# Antibody variants against an Aeromicrobium ArsR family transcriptional regulator

Target: MELDDAILHALADGGREPQLVAEAVGAPLDDVRARLSILEAAGAVVSVELPSQPPRQQYRLTASAD

Starting Fv, with heavy (HC) and light (LC) chains each numbered sequentially: VH: QVQLKQSGAELVRPGASVKLSCKASGYTFTFRISNWLKKRPGQGLEWIARIFVNYGLAYYNENFKDKATLTAEKSSSNVYMQLSSLTSEDSAVYFCARRLRDEEDDEPSEYLVWGTGTTVTVSS VL: DIVMTQSQKFMSTSGGDRVSITCKTSQNVHNNLAWFQQKPGQSPKLLIYSASTRATGVSDRFTGSGSGTEFIFTISYAQSEDLADYFCHQSFRVLKTFGAGTKLELK

Backbone model:
Amino acid sequence: MELDDAILHALADGGREPQLVAEAVGAPLDDVRARLSILEAAGAVVSVELPSQPPRQQYRLTASAD
Amino acid sequence: QVQLKQSGAELVRPGASVKLSCKASGYTFTFRISNWLKKRPGQGLEWIARIFVNYGLAYYNENFKDKATLTAEKSSSNVYMQLSSLTSEDSAVYFCARRLRDEEDDEPSEYLVWGTGTTVTVSS
Amino acid sequence: DIVMTQSQKFMSTSGGDRVSITCKTSQNVHNNLAWFQQKPGQSPKLLIYSASTRATGVSDRFTGSGSGTEFIFTISYAQSEDLADYFCHQSFRVLKTFGAGTKLELK
Repeated sequence: MELDDAILHALADGGREPQLVAEAVGAPLDDVRARLSILEAAGAVVSVELPSQPPRQQYRLTASAD
Repeated sequence: QVQLKQSGAELVRPGASVKLSCKASGYTFTFRISNWLKKRPGQGLEWIARIFVNYGLAYYNENFKDKATLTAEKSSSNVYMQLSSLTSEDSAVYFCARRLRDEEDDEPSEYLVWGTGTTVTVSS
Repeated sequence: DIVMTQSQKFMSTSGGDRVSITCKTSQNVHNNLAWFQQKPGQSPKLLIYSASTRATGVSDRFTGSGSGTEFIFTISYAQSEDLADYFCHQSFRVLKTFGAGTKLELK
């Protein structure tokens, strides 16, 4: 299965930080970060900053598929 | 009130194929993600696959990759699962379960609306 | 695959007693662990999600605890309506897996 498809399905289970996405799909973190950036530019995912110290970024599926 | 209506019971011969359906009805909630699961007596639930209804993008359990095919008809809120090359191991109750998409993206994936199940019996 | 192991296949209750069911996972699922109840002829019902959070409308007699690879589900005072199959479910991986279940029976 293509890495982008795996990432989308991993995020279907809820928003996740990039490290957890990589763990969930079994892929290198750098590869997952690169694909998340591309998927965000394409509008398939969005990043959200979580309130924490230090701030953490979480990716989520976009709501646009309505 | 949202309901998932599954197609009726199937009695089929070994080697045949069957196409099961799952239709959402009720209010205008959008069902973005639809799961299919298998339950045999005395055994745990098995997750077969799920599909993004709007994209048609499916992910399959490897054990079902050559057995099940998911399709979605987003205009009618129908999701289908075709089971091929049926054997007695395929006799089971098959559930569809869909995640409701609401305003909150952090809703747990386990909050599903479950269909009533479709019994498939493969006779020898 | 993440293997979900429930060591007890059956448990008995006389009513009013405390019942605890353990679920072990073959890999870290973080807190992505849920507990379901299923009665004969019915669809599964979510009781606990995120390891310890009770689903809406679920009795406070049901509790969950644990993280990572070992989880416990507890019924504080078992009642006749609690006679059912109980199984754990991990949602961390895209490939979803379930425990084989524990059947709670009347003694």

Every structure here, and every gain, loss or tie, is a computed estimate rather than a measurement.

## The CDR3 loops

In CDR-H3, HC R99 hydrogen-bonds to the backbone of target A12. Does R99E help or hurt?

Prediction: Neither, so the starting design remains the parent. The hydrogen bond goes and the glutamate sits near the like charge of target D13. New contacts elsewhere, including a salt bridge from HC R32 to target D66, may compensate.

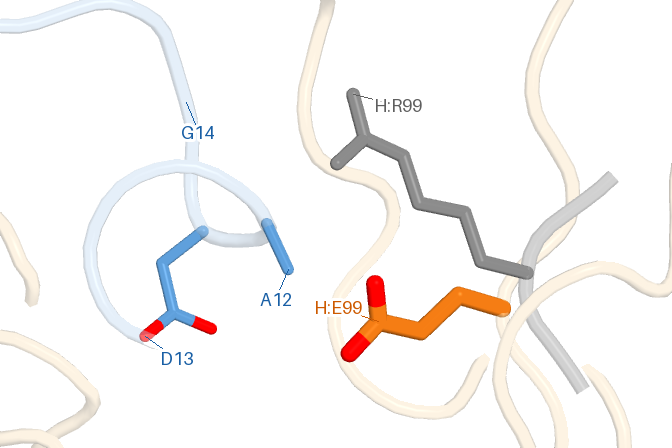
HC R99E near target A12, D13 and G14, with the old side chain gray, the new one orange and the target blue. Each close-up shows one of several predicted models, with close polar atoms joined by dashes; a bond that most other predictions lack is treated as absent in the text.

LC R93 packs against target A24 and bonds to its backbone, LC K96 forms a salt bridge with target D13, and HC D105 has no steady contact. Would skipping the variant with LC R93K, LC K96R and HC D105S mean missing a better binder?

Prediction: Yes, it binds better and becomes the parent. LC K93 still packs on target A24 but bonds to the E23 backbone. LC R96 loses the salt bridge and lies near positive target R16, while HC S105 stays free. HC I33 and V53 gain contacts with target D66, which may help, but no single mutation can be credited.

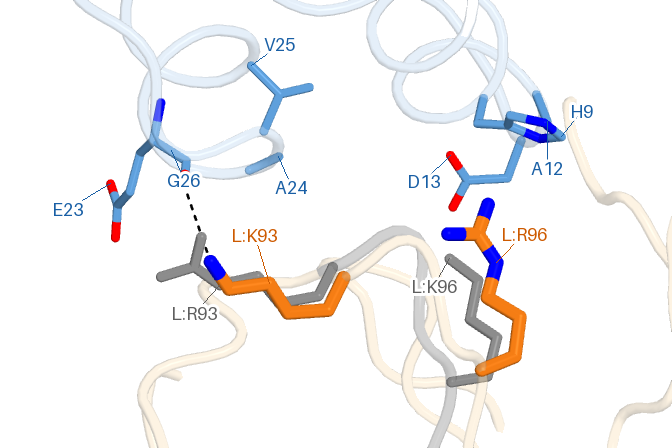
LC R93K and K96R with target H9, D13, E23 and A24.

In CDR-L3, LC F92 packs against target E23 and A24, and its backbone bonds to target R16. True or false: F92L weakens binding.

Prediction: True, and by a wide margin. Leucine keeps the R16 bond and E23 contact but loses A24, and HC contacts with target A63 and D66 disappear. In this parent, the ring may help hold the whole pose.

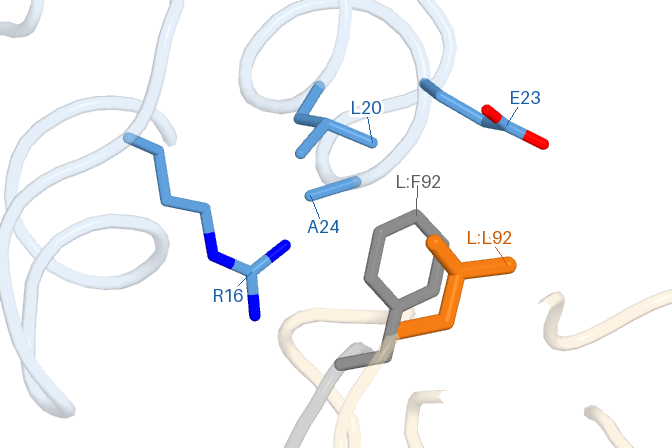
LC F92L with target R16, L20, E23 and A24.

HC R99 now bonds to the backbone of target L11 and A12, HC P108 grazes target D13 and G14, and LC F92 rests on target E23 and A24. Where does a variant with HC R99V, HC P108K and LC F92Y land relative to the parent?

Prediction: Far below it. No reliable pose emerges, so contacts cannot show which mutation is responsible.

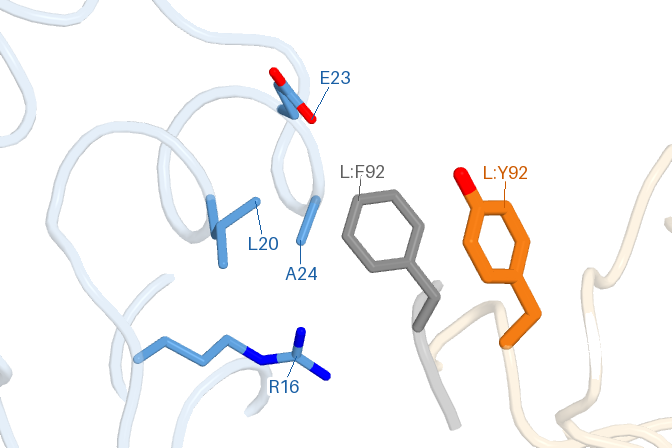
LC F92Y with target R16, L20, E23 and A24.

## CDR-H2 and the light-chain loops

HC F52 packs against target L8, H9 and D66, HC L57 against target D5, L8 and H9, and HC P108 skims target D13 and G14. Should we expect HC F52Y, L57M and P108F together to improve the binder?

Prediction: No, expect a steep decline. The complex has no dependable placement. Crowding at the target helix carrying L8 and H9 is possible, but only a guess.

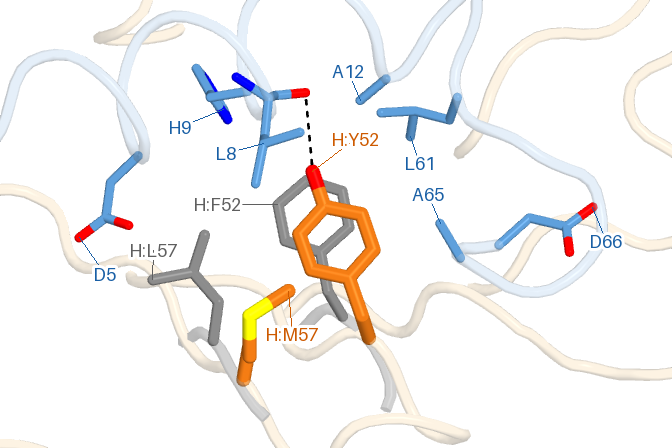
HC F52Y and L57M with target D5, L8, H9 and D66.

HC Y59 lies against target M1 and H9. Is the Y59Q variant better, worse or a tie?

Prediction: Worse. Glutamine hydrogen-bonds to target H9 and the D5 backbone but loses M1, and neighboring HC L57 leaves target L8. The new bonds apparently do not repay the loss of a broad aromatic surface.

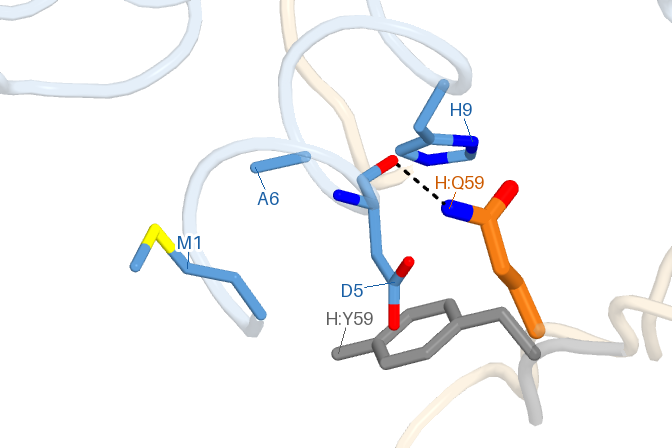
HC Y59Q with target M1, D5, A6 and H9.

HC R32 touches target D66, HC Y59 touches target M1 and H9, and LC S91 bonds to target D13 and, through its backbone, R16. Does combining HC R32S, HC Y59F and LC S91R help or hurt?

Prediction: It hurts. HC F59 keeps the tyrosine's contacts, but HC S32 has no steady partner, and LC R91 packs on target D13 without bonding to it. Other HC contacts with target D66 also go. These losses could explain the decline, though none is tested alone.

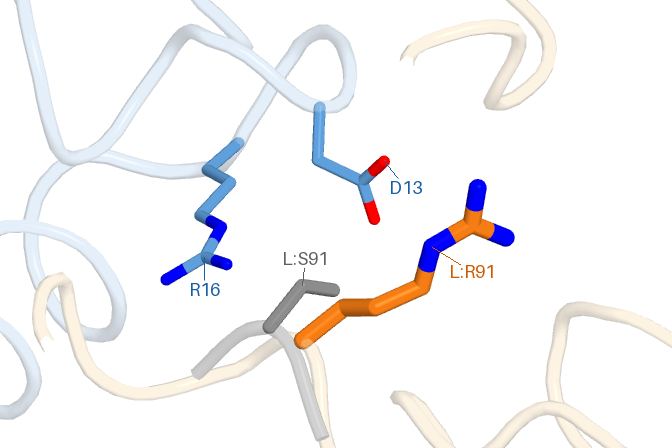
LC S91R with target D13 and R16.

HC F52 sits on target L8, H9 and D66, while LC F92 sits on target E23 and A24 and bonds to R16. Would passing over HC F52L with LC F92L mean missing a better binder?

Prediction: Yes, binding improves, and this becomes the parent. The pose shifts: HC L52 packs against target L8, H9 and A12, and LC L92 only brushes target E23 and A24. HC R50 regains bonds to target D13 and the H9 backbone. Since LC F92L alone does badly, the smaller HC residue probably allows a fit in which the LC ring is unnecessary.

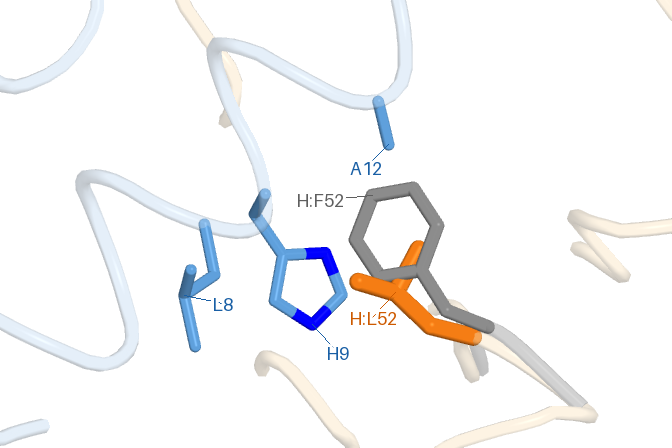
HC F52L with target L8, H9 and A12, the old binder laid onto the new pose.

In CDR-L1, LC N32 makes no steady contact with the target. True or false: N32Y weakens binding.

Prediction: False, binding strengthens, and the mutation is carried forward. Tyrosine packs against target R16 and L20, and the backbones of LC S91 and L92 gain bonds to R16. A ring suits both a flat arginine group and a nonpolar leucine, and likely steadies R16 against CDR-L3.

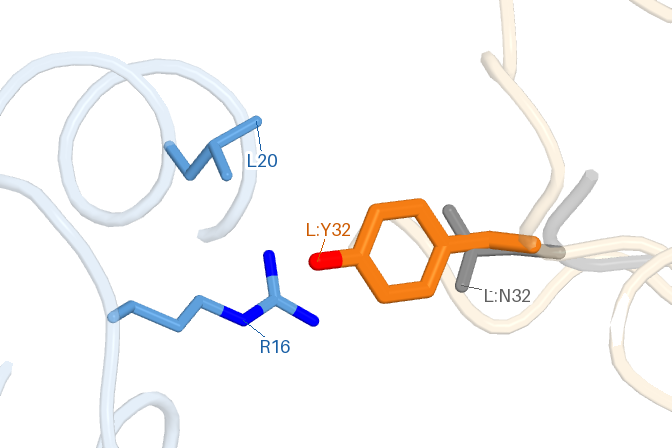
LC N32Y with target R16 and L20.

## The heavy chain along the target's N-terminal helix

HC Y59 now covers target M1, A6 and H9, and HC R99 bonds to the backbone of target A12 and D13. Where does HC Y59R with R99H land relative to the parent?

Prediction: Below it. HC R59 keeps target A6 and H9 but loses M1, and HC H99 hardly reaches target D13. The missing ring is a plausible cause, as with Y59Q, though the two mutations are not separated.

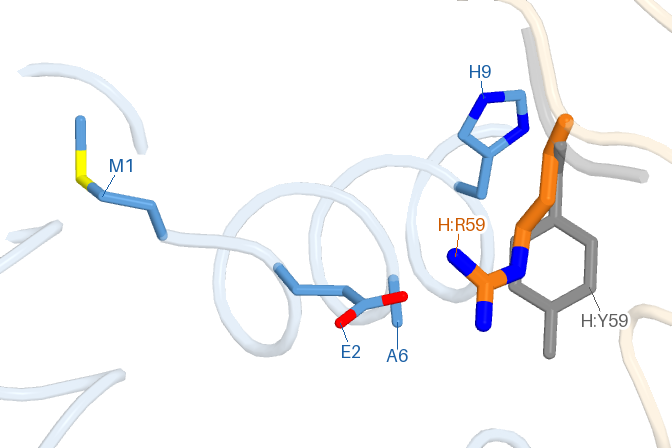
HC Y59R with target M1, E2, A6 and H9.

In CDR-H2, HC Y55 packs against target L8 and A65. Should we expect Y55F to improve the binder?

Prediction: No, expect no meaningful change, and the parent stays. Phenylalanine keeps L8 and loses A65, suggesting that the hydroxyl and the A65 contact add little.

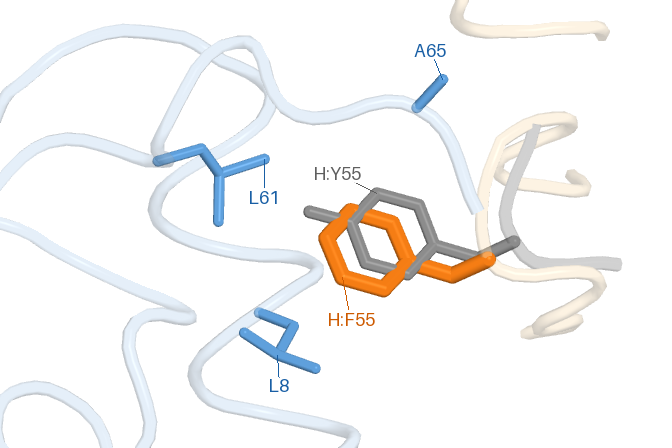
HC Y55F with target L8, L61 and A65.

HC D106, in CDR-H3, has no lasting target contact. Is D106E better, worse or a tie?

Prediction: A tie. Glutamate finds no partner either, and keeping the same charge away from the interface probably changes little.

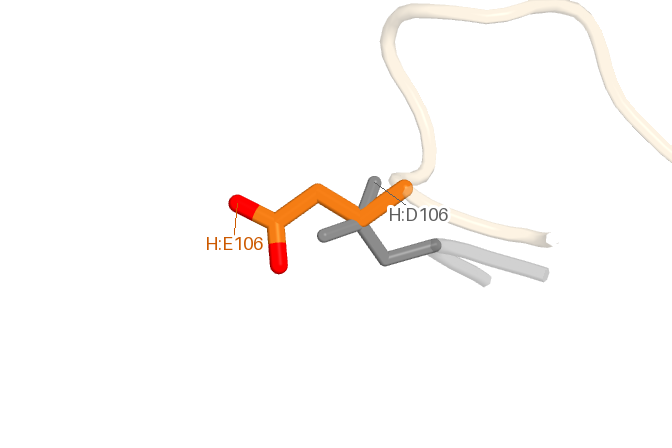
HC D106E, with no target residue close enough to draw.

HC R99 bonds to the backbone of target A12 and D13, whereas HC E103 has no steady contact. Does HC R99E with E103P help or hurt?

Prediction: Neither. HC E99 again faces the like charge of target D13, and HC P103 remains out of contact. The lost bonds seem dispensable, although the contacts do not explain why the repulsion is tolerated.

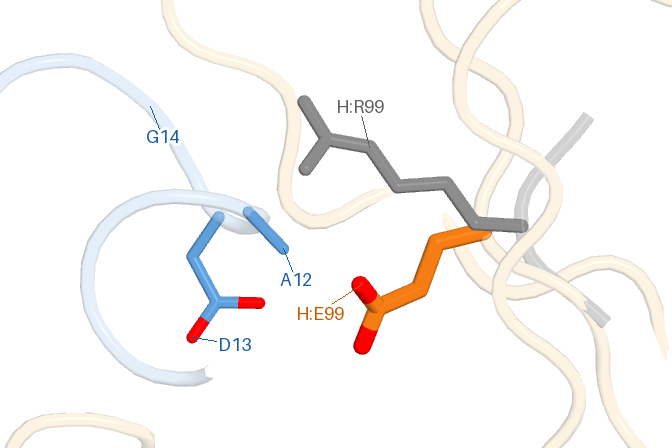
HC R99E with target A12, D13 and G14.

HC R99T replaces that same arginine and its bonds to target A12 and D13. Would skipping it mean missing a better binder?

Prediction: No, it binds about the same, and HC R99 stays. Threonine makes no steady contact, but HC R101 now packs on target D13 and may partly stand in.

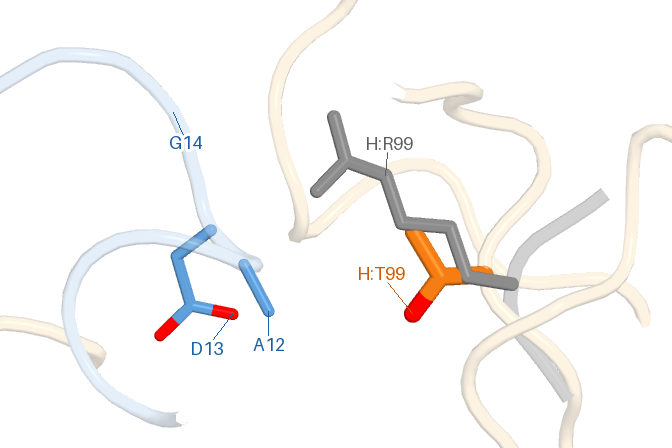
HC R99T with target A12, D13 and G14.

HC A58 lightly touches target M1 and H9, and HC Y59 packs on target M1, A6 and H9. True or false: HC A58Y with Y59R weakens binding.

Prediction: True. HC Y58 only grazes target H9, HC R59 keeps H9 alone, and HC R50 loses its salt bridge to target D13. A ring one position over apparently cannot replace the one at 59.

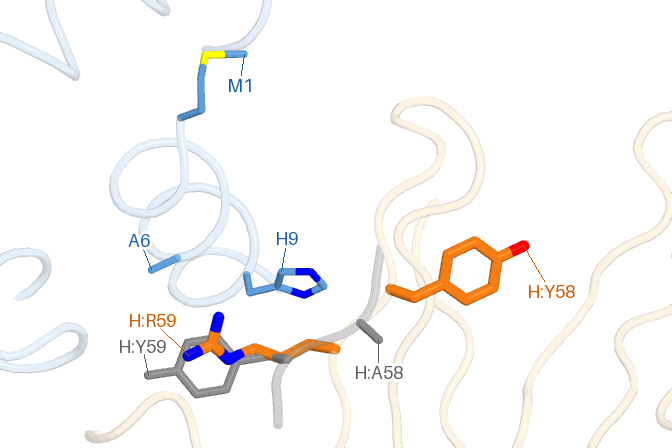
HC Y59R and A58Y with target M1, A6 and H9.

## Contacts around target A12 and R16

HC L52 packs on target H9 and A12, LC Y32 packs on target R16 and L20, and the LC S91 backbone bonds to R16. Where does a variant with HC L52K, LC Y32S and LC S91A land relative to the parent?

Prediction: Far below it. HC K52 loses target A12, LC S32 has no steady contact, and LC A91 scarcely meets target R16. Putting a charge on a nonpolar patch and removing the ring probably both cost binding, in unknown shares.

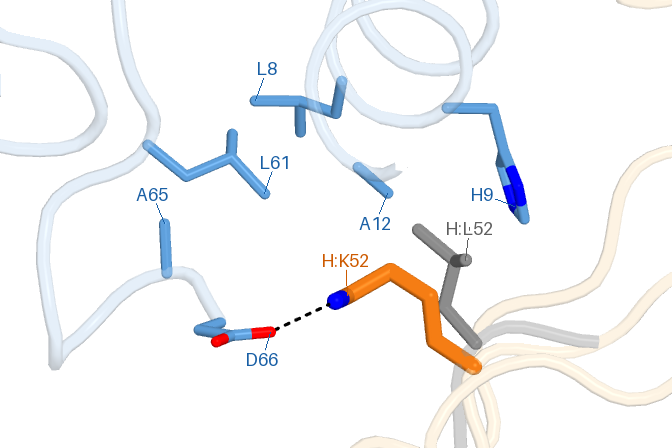
HC L52K with target L8, H9, A12 and L61.

## What the target wants

The best design carries HC F52L and D105S with LC N32Y, F92L, R93K and K96R. It is predicted to bind far better than the start, with a confidently modelled interface.

Its sequence: VH: QVQLKQSGAELVRPGASVKLSCKASGYTFTFRISNWLKKRPGQGLEWIARILVNYGLAYYNENFKDKATLTAEKSSSNVYMQLSSLTSEDSAVYFCARRLRDEESDEPSEYLVWGTGTTVTVSS VL: DIVMTQSQKFMSTSGGDRVSITCKTSQNVHNYLAWFQQKPGQSPKLLIYSASTRATGVSDRFTGSGSGTEFIFTISYAQSEDLADYFCHQSLKVLRTFGAGTKLELK

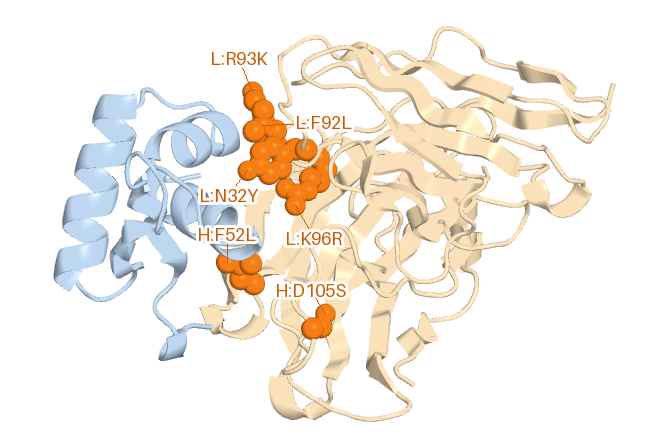
The whole final complex, with the target pale blue, the binder pale orange and side chains that differ from the start as orange spheres.

The predictions favor nonpolar and aromatic cover for the target's N-terminal helix: leucine at HC 52 against H9 and A12, leucine at HC 57 against D5, L8 and H9, either tyrosine or phenylalanine at HC 55 against L8, and tyrosine at HC 59 across M1, A6 and H9. In the final model, HC R50 and LC R96 form salt bridges with target D13, and HC R50 also bonds to target H9.

At target R16 and L20, they favor tyrosine at LC 32, the only single mutation with a computed gain, beside backbone bonds from LC 91 and 92 to R16. HC 99 tolerates glutamate or threonine despite its arginine's hydrogen bonds, and HC D106E makes no real difference.

The predictions argue against giving up HC Y59, since every variant that does so declines, and against combining a charge at HC 52 with loss of the LC 32 ring. Also avoid LC F92L while HC 52 is still phenylalanine: it is favored here only together with HC F52L.